Interviewer: The target is a helix-turn-helix transcriptional regulator from Burkholderiaceae.

Target sequence: MNSNDDDALGALEMRMRAIVAENIRAARARRALSQDEMAELAGVHRNYLGSIEREQRNISIESLCKLALALGCEPFELLQTDFTPRRQ

Starting binder sequence: SSESESEAEKRELIAKLKEVMSNMIALFKDVDSPEIQRELSKLEDVVDELEDADEDDVEEMAEILEDSNMDKEDLKEFFQAAVRIALRQRQQQ

Computed backbone of the complex, before any changes:
């Protein structure tokens, strides 16, 4: 594995972190949930959720699905820029 | 005339699809499934073509997406299937 592949994957990961973090923050705010309430509802650790929202780590597939379920949206929607639920 | 405004709206839609594809690549990069990795390679090719395209040439970018059969519904269906495969593999390990 060479460093150029790692750099390209790192850039993709940073972009994903930003979009996911923004969508989770916005969706949580629409539900009037604190980070603590969101973490409890989704079954994820509060520090983990905080790190995701601060763009400090990549979300795992499992956590993405847990958060989407708690927010009442599809996991795919958390990867979209300007996410707006169609029916809620 | 709103042709420039319409072109800007199309560009934003294309950018959103590009972002979703890039996020799927990052999300699934470590999943040990040849089927998923083959589809990610297709997404990587499309993202590369969009990045190489003239950002002011919205019709070129739209043609790239059409030639790749990468509309939003196709990406959503792939995503849902890939998530199921990835989570099933984690449970087995």
């Amino acid at each position: 594995m060479n460093s150029n592949d790692d750099d390209a994957l790192g850039a993709l990961e940073m972009r994903m972190r930003a979009i996911v973090a923004e969508n989770i923050r916005a969706a949580r705010a629409r539900r009037a949930l604190s980070q603590d309430e969101m973490a409890e509802l989704a079954g994820v650790h509060r520090n983990y959720l905080g790190s995701i929202e601060r763009e400090q780590r990549n979300i795992s597939i499992e956590s993405l699905c847990k958060l989407a379920l708690a927010l009442g949206c599809e996991p795919f929607e958390l990867l979209q820029t300007d996410f707006t639920p169609r029916r809620q | 005339s709103s042709e420039s405004e319409s072109e800007a709206e199309k560009r934003e839609l294309i950018a959103k699809l590009k972002e979703v594809m890039s996020n799927m690549i990052a999300l699934f990069k470590d999943v040990d499934s040849p089927e998923i990795q083959r589809e990610l390679s297709k997404l990587e090719d499309v993202v590369d073509e969009l990045e190489d395209a003239d950002e002011d040439d919205v019709e070129e970018m739209a043609e790239i997406l059409e030639d790749s059969n990468m509309d939003k519904e196709d990406l959503k269906e792939f995503f849902q299937a890939a998530v199921r495969i990835a989570l099933r593999q984690r449970q087995q390990q």

Designer: Every structure and binding outcome here is a computational prediction, and none comes from an assay.

Interviewer: The binder's A26, in helix 1, rests against the target's L12, E13 and M16. Tell me whether the A26L variant gains or loses predicted affinity.

Designer: It gains predicted affinity and becomes the parent sequence. Leucine meets the same three residues and probably buries more of their nonpolar surface. The binder's L27 loses touch with the target's M16, and its K29 stops packing against L9 and E13.

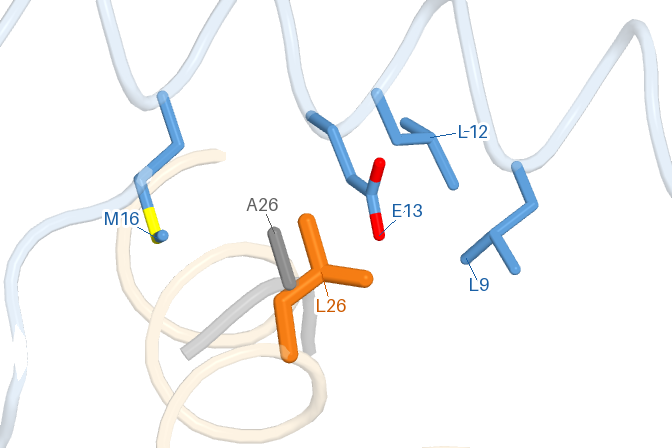
A26L beside the target's L9, L12, E13 and M16, with the old side chain gray, the new one orange and target residues blue. The close-ups each come from a single predicted structure, whose polar contacts are dashed; the text goes by what most predictions agree on, which may be fewer bonds.

Interviewer: The binder's L75, in helix 4, leans on the target's F76. What's the verdict on L75V?

Designer: Unfavourable, with weaker predicted binding. Valine makes no lasting contact with the target, probably because it is too short to reach the ring.

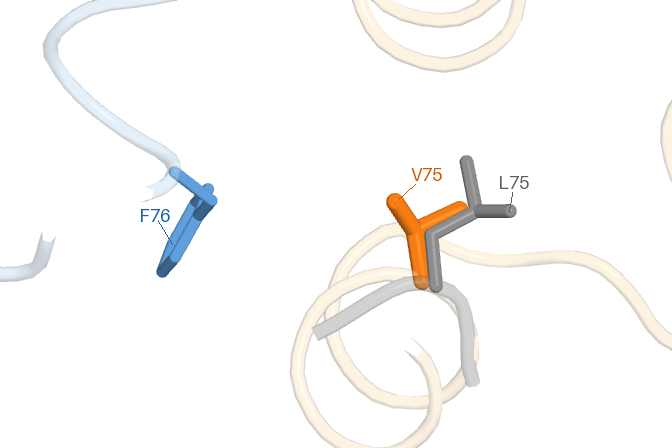
L75V with the target's F76.

Interviewer: On the same binder helix, F79 sits among the target's L64, P75, F76 and L79. True or false: relative to the parent sequence, F79D is predicted to favor binding.

Designer: False; it is expected to disfavor binding strongly. No reliable bound arrangement emerges. Burying a charged aspartate among those nonpolar residues would cost it its surrounding water, with little in return.

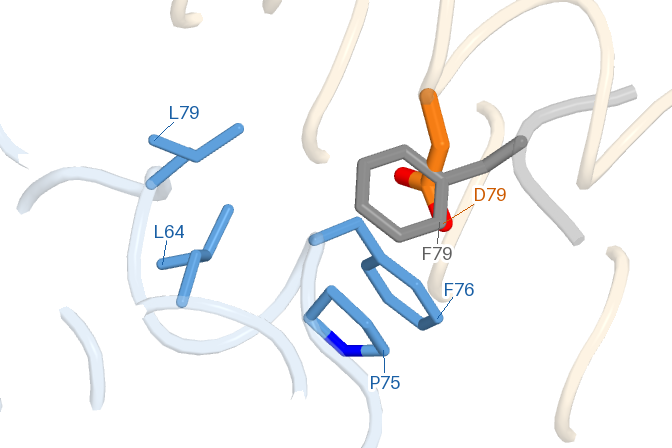
F79D with the target's L64, P75, F76 and L79.

Interviewer: In binder helix 1, L27 touches the target's I61. Does L27Y gain or lose modelled affinity?

Designer: It loses a great deal, and the binder's placement becomes uncertain. Tyrosine's rigid ring may be too bulky for the space leucine occupies.

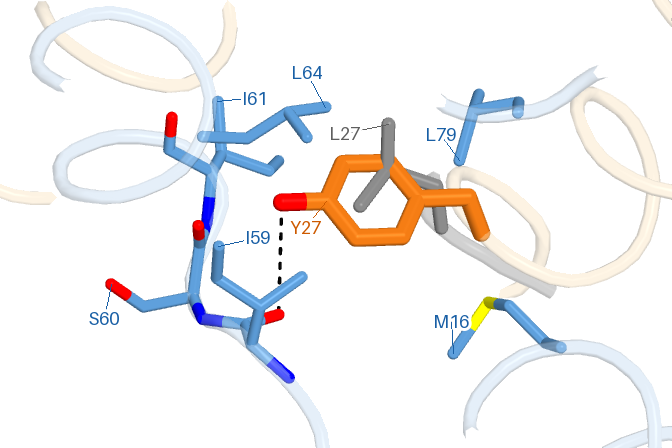
L27Y with the target's M16, I59, S60, I61, L64 and L79.

Interviewer: The binder's L26 lies against the target's L12, E13 and M16. What's the verdict on L26Y?

Designer: Very unfavourable, with much weaker predicted binding and no trustworthy complex. Since leucine improves on alanine, I infer that the site accepts some bulk but has little room for an aromatic ring.

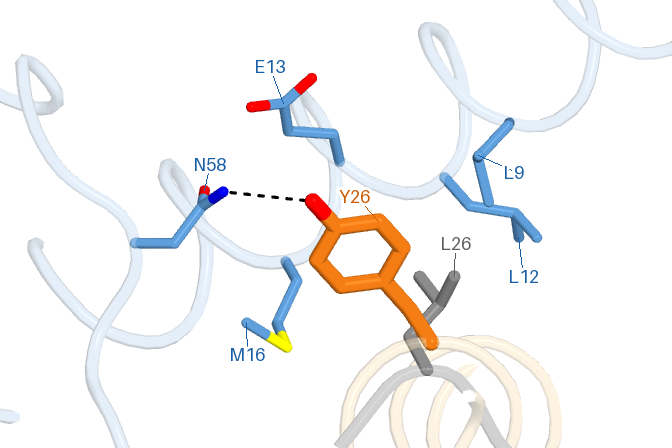
L26Y with the target's L9, L12, E13, M16 and N58.

Interviewer: R90, in binder helix 4, forms a salt bridge with the target's E62. True or false: R90K should favor binding.

Designer: True, as predicted, and it joins A26L in the parent sequence. Lysine keeps the positive charge and the same salt bridge, so the contacts don't explain the gain.

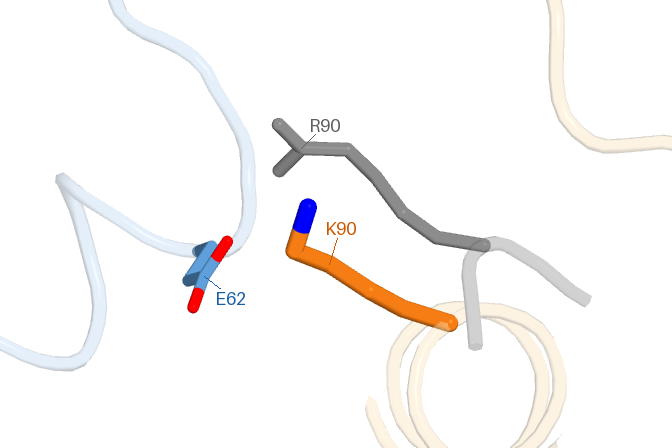
R90K with the target's E62.

Interviewer: The binder's V20, in helix 1, meets the target's F76 and Q80. Tell me which way V20A moves predicted affinity.

Designer: It falls sharply. Alanine only grazes the target's F76, L79 and Q80, so losing two methyl groups probably leaves a gap. The binder's K76 picks up the target's E74, while its L26 loses E13.

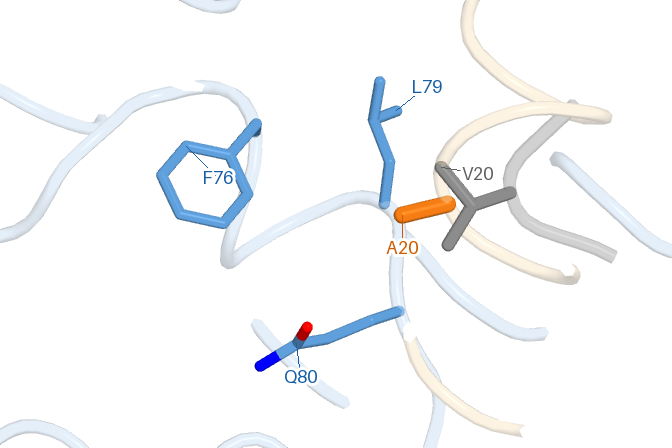
V20A with the target's F76, L79 and Q80.

Interviewer: F28, in binder helix 1, rests on the target's I61. What's the verdict on F28L?

Designer: Neutral. Predicted binding is about the same, so the parent sequence keeps F28. Leucine only brushes I61, and the binder's V83 loses the target's C65. New contacts may compensate: the binder's V20 reaches the target's L79, and its L87 reaches I61.

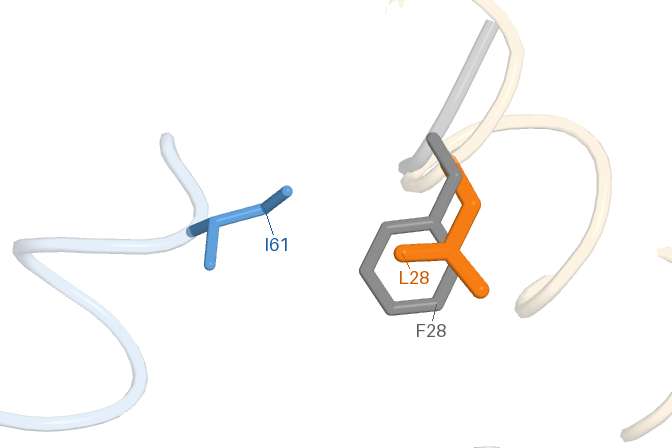
F28L with the target's I61.

Interviewer: Back to the binder's L26, against the target's L12, E13 and M16. True or false: L26W is expected to favor binding.

Designer: False; predicted binding is far weaker, with no dependable placement. Tryptophan is larger still than tyrosine, which supports a size limit here.

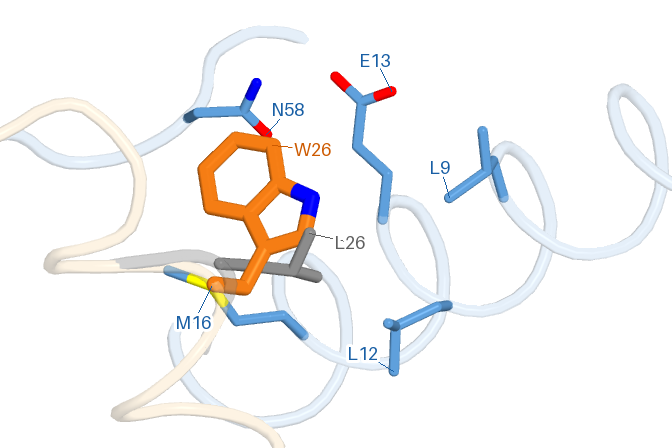
L26W with the target's L9, L12, E13, M16 and N58.

Interviewer: The binder's L75 contacts the target's F76. Does L75W gain or lose computed affinity?

Designer: It loses heavily, and the complex is left unresolved. Aromatic rings can stack, but tryptophan may simply not fit. With valine apparently too short, leucine looks well sized for this spot.

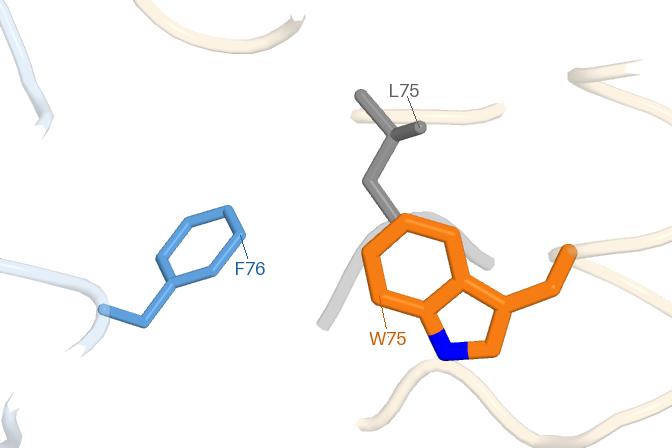
L75W laid onto the parent sequence's pose, with the target's F76.

Interviewer: V31, in a binder loop, makes only glancing contact with the target's I61. What's the verdict on V31F?

Designer: Strongly unfavourable for predicted binding. Phenylalanine finds no stable partner on the target. The binder's V83 also loses the target's I61, and its L87 loses E62, so the ring may disturb how helix 4 sits.

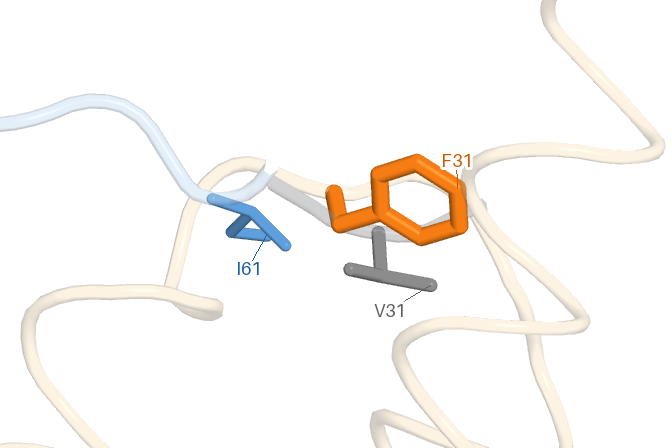
V31F with the target's I61.

Interviewer: In binder helix 4, L87 lies against the target's E62. True or false: L87W is predicted to favor binding.

Designer: False; it is predicted to weaken binding. Tryptophan hardly reaches E62, and the binder's V83 loses the target's I61. The binder's K76 gains packing and a salt bridge with the target's E74, apparently too little to offset the poorer fit.

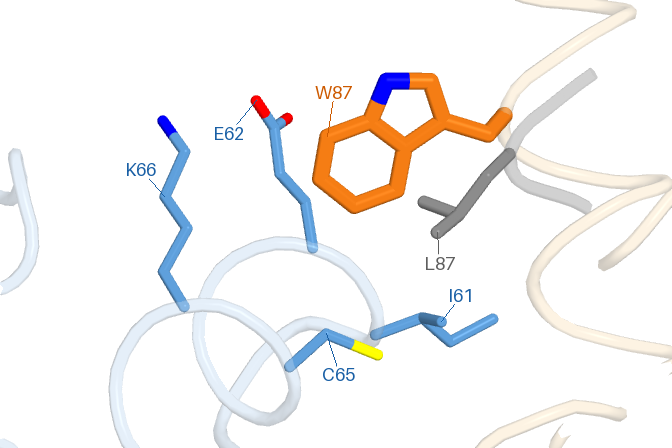
L87W with the target's I61, E62, C65 and K66.

Interviewer: The binder's E19, in helix 1, touches the target's R15 and I19 and forms a salt bridge with R15. Tell me whether E19V gains or loses predicted affinity.

Designer: It gains a great deal in the prediction, and the parent sequence takes on this change. Valine packs against R15, giving up the salt bridge and the I19 contact. The contacts alone don't explain that result. Exposed salt bridges often contribute little, and a small nonpolar group may be cheaper to bury against arginine's carbon chain.

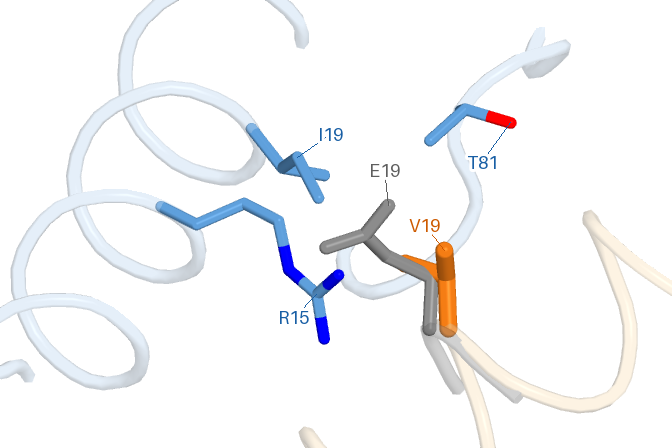
E19V with the target's R15, I19 and T81.

Interviewer: The binder's V20 now sits against the target's F76 and L79. What's the verdict on V20L?

Designer: Very unfavourable: predicted binding drops steeply, and no convincing complex forms. Alanine also fares badly, which suggests a snug space that alanine underfills and leucine crowds.

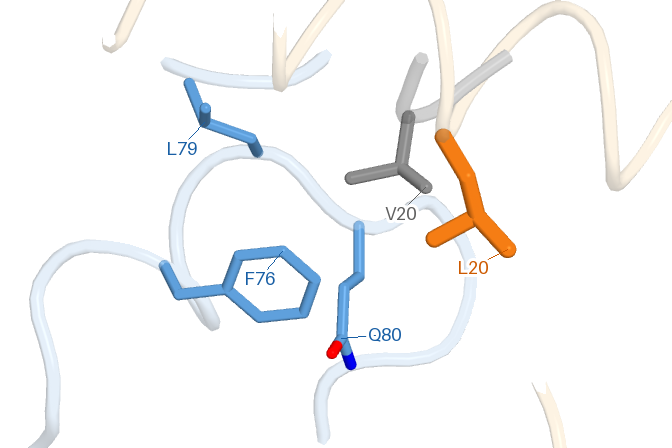
V20L laid onto the parent sequence's pose, with the target's F76, L79 and Q80.

Interviewer: P34, in binder helix 2, has no consistent contact with the target. True or false: P34S should favor binding.

Designer: False; it is expected to disfavor binding greatly, and the bound position becomes uncertain. Interface contacts don't account for this. Proline restricts the backbone and may help hold the binder's fold.

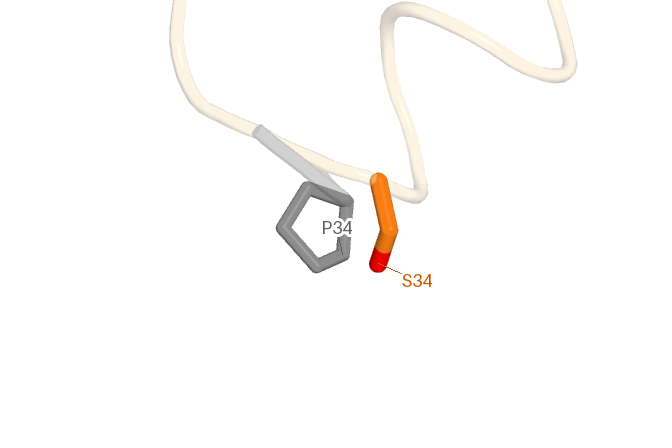
P34S laid onto the parent sequence's pose, with no target residue near enough to draw.

Interviewer: N23, in binder helix 1, touches the target's M16 and L79 and hydrogen-bonds to the backbone of that L79. Does N23A gain or lose modelled affinity?

Designer: It loses a lot. Alanine still touches both residues but cannot make the hydrogen bond, which probably helps position the helix. The binder's M24 loses the target's F76, and its L27 loses M16 and L64, although its A86 gains I61.

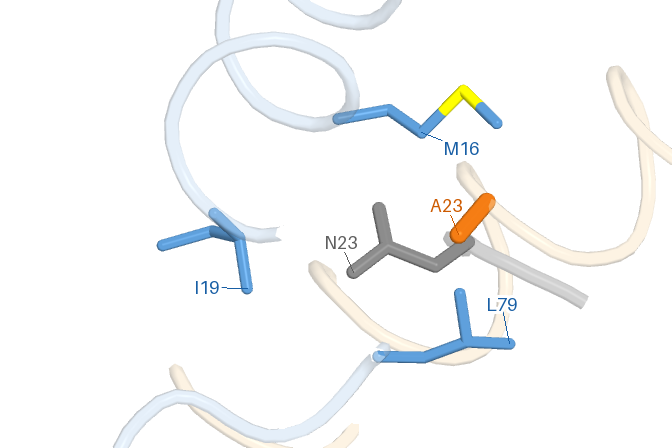
N23A with the target's M16, I19 and L79.

Interviewer: The binder's L27 now nestles among the target's M16, I61 and L64. What's the verdict on L27W?

Designer: Strongly unfavourable, with far weaker predicted binding and no reliable placement. Like tyrosine, tryptophan probably overfills this pocket.

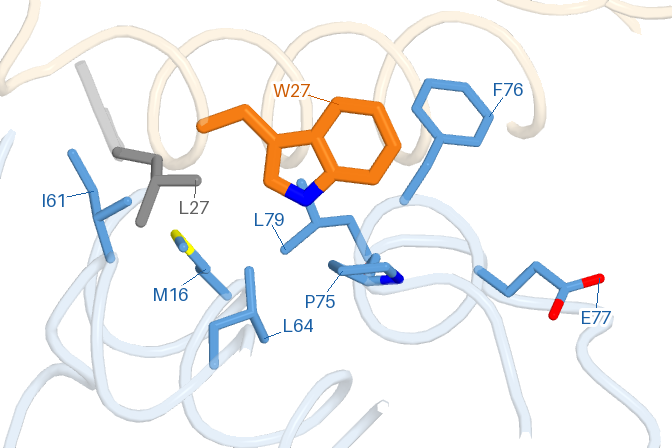
L27W laid onto the parent sequence's pose, with the target's M16, I61, L64, P75, F76, E77 and L79.

Interviewer: Which design comes out best overall?

Designer: E19V+A26L+R90K. It is predicted to bind far better than the starting design, and its interface is modelled with confidence.

Final binder sequence: SSESESEAEKRELIAKLKVVMSNMILLFKDVDSPEIQRELSKLEDVVDELEDADEDDVEEMAEILEDSNMDKEDLKEFFQAAVRIALRQKQQQ

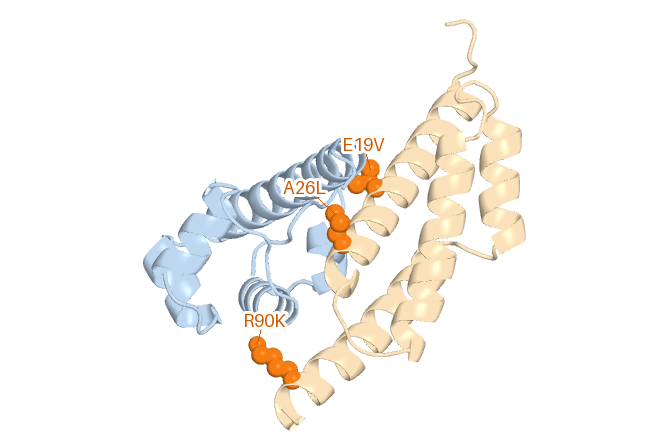
The whole final complex, with the target pale blue, the binder pale orange and the side chains that differ from the start as orange spheres.

Interviewer: What does this target want from a binder?

Designer: The predictions favor closely fitted nonpolar side chains on helices 1 and 4. Helix 1 does best with valine at 20 against the target's F76 and L79, leucine at 26 against L12, E13 and M16, and leucine at 27 against M16, I61 and L64. Position 28 accepts phenylalanine or leucine. On helix 4, they favor leucine at 75 against the target's F76, phenylalanine at 79 among L64, P75, F76 and L79, and leucine at 87 beside E62.

For polar contacts, they favor asparagine at binder position 23, bonded to the backbone of the target's L79, and lysine at 90, paired with the target's E62. Facing the target's R15, they prefer valine to glutamate at 19, despite the lost salt bridge.

They count against large aromatic replacements at binder positions 26, 27, 31, 75 and 87, smaller side chains at 20, 23 and 75, leucine at 20, aspartate at 79, and serine in place of P34.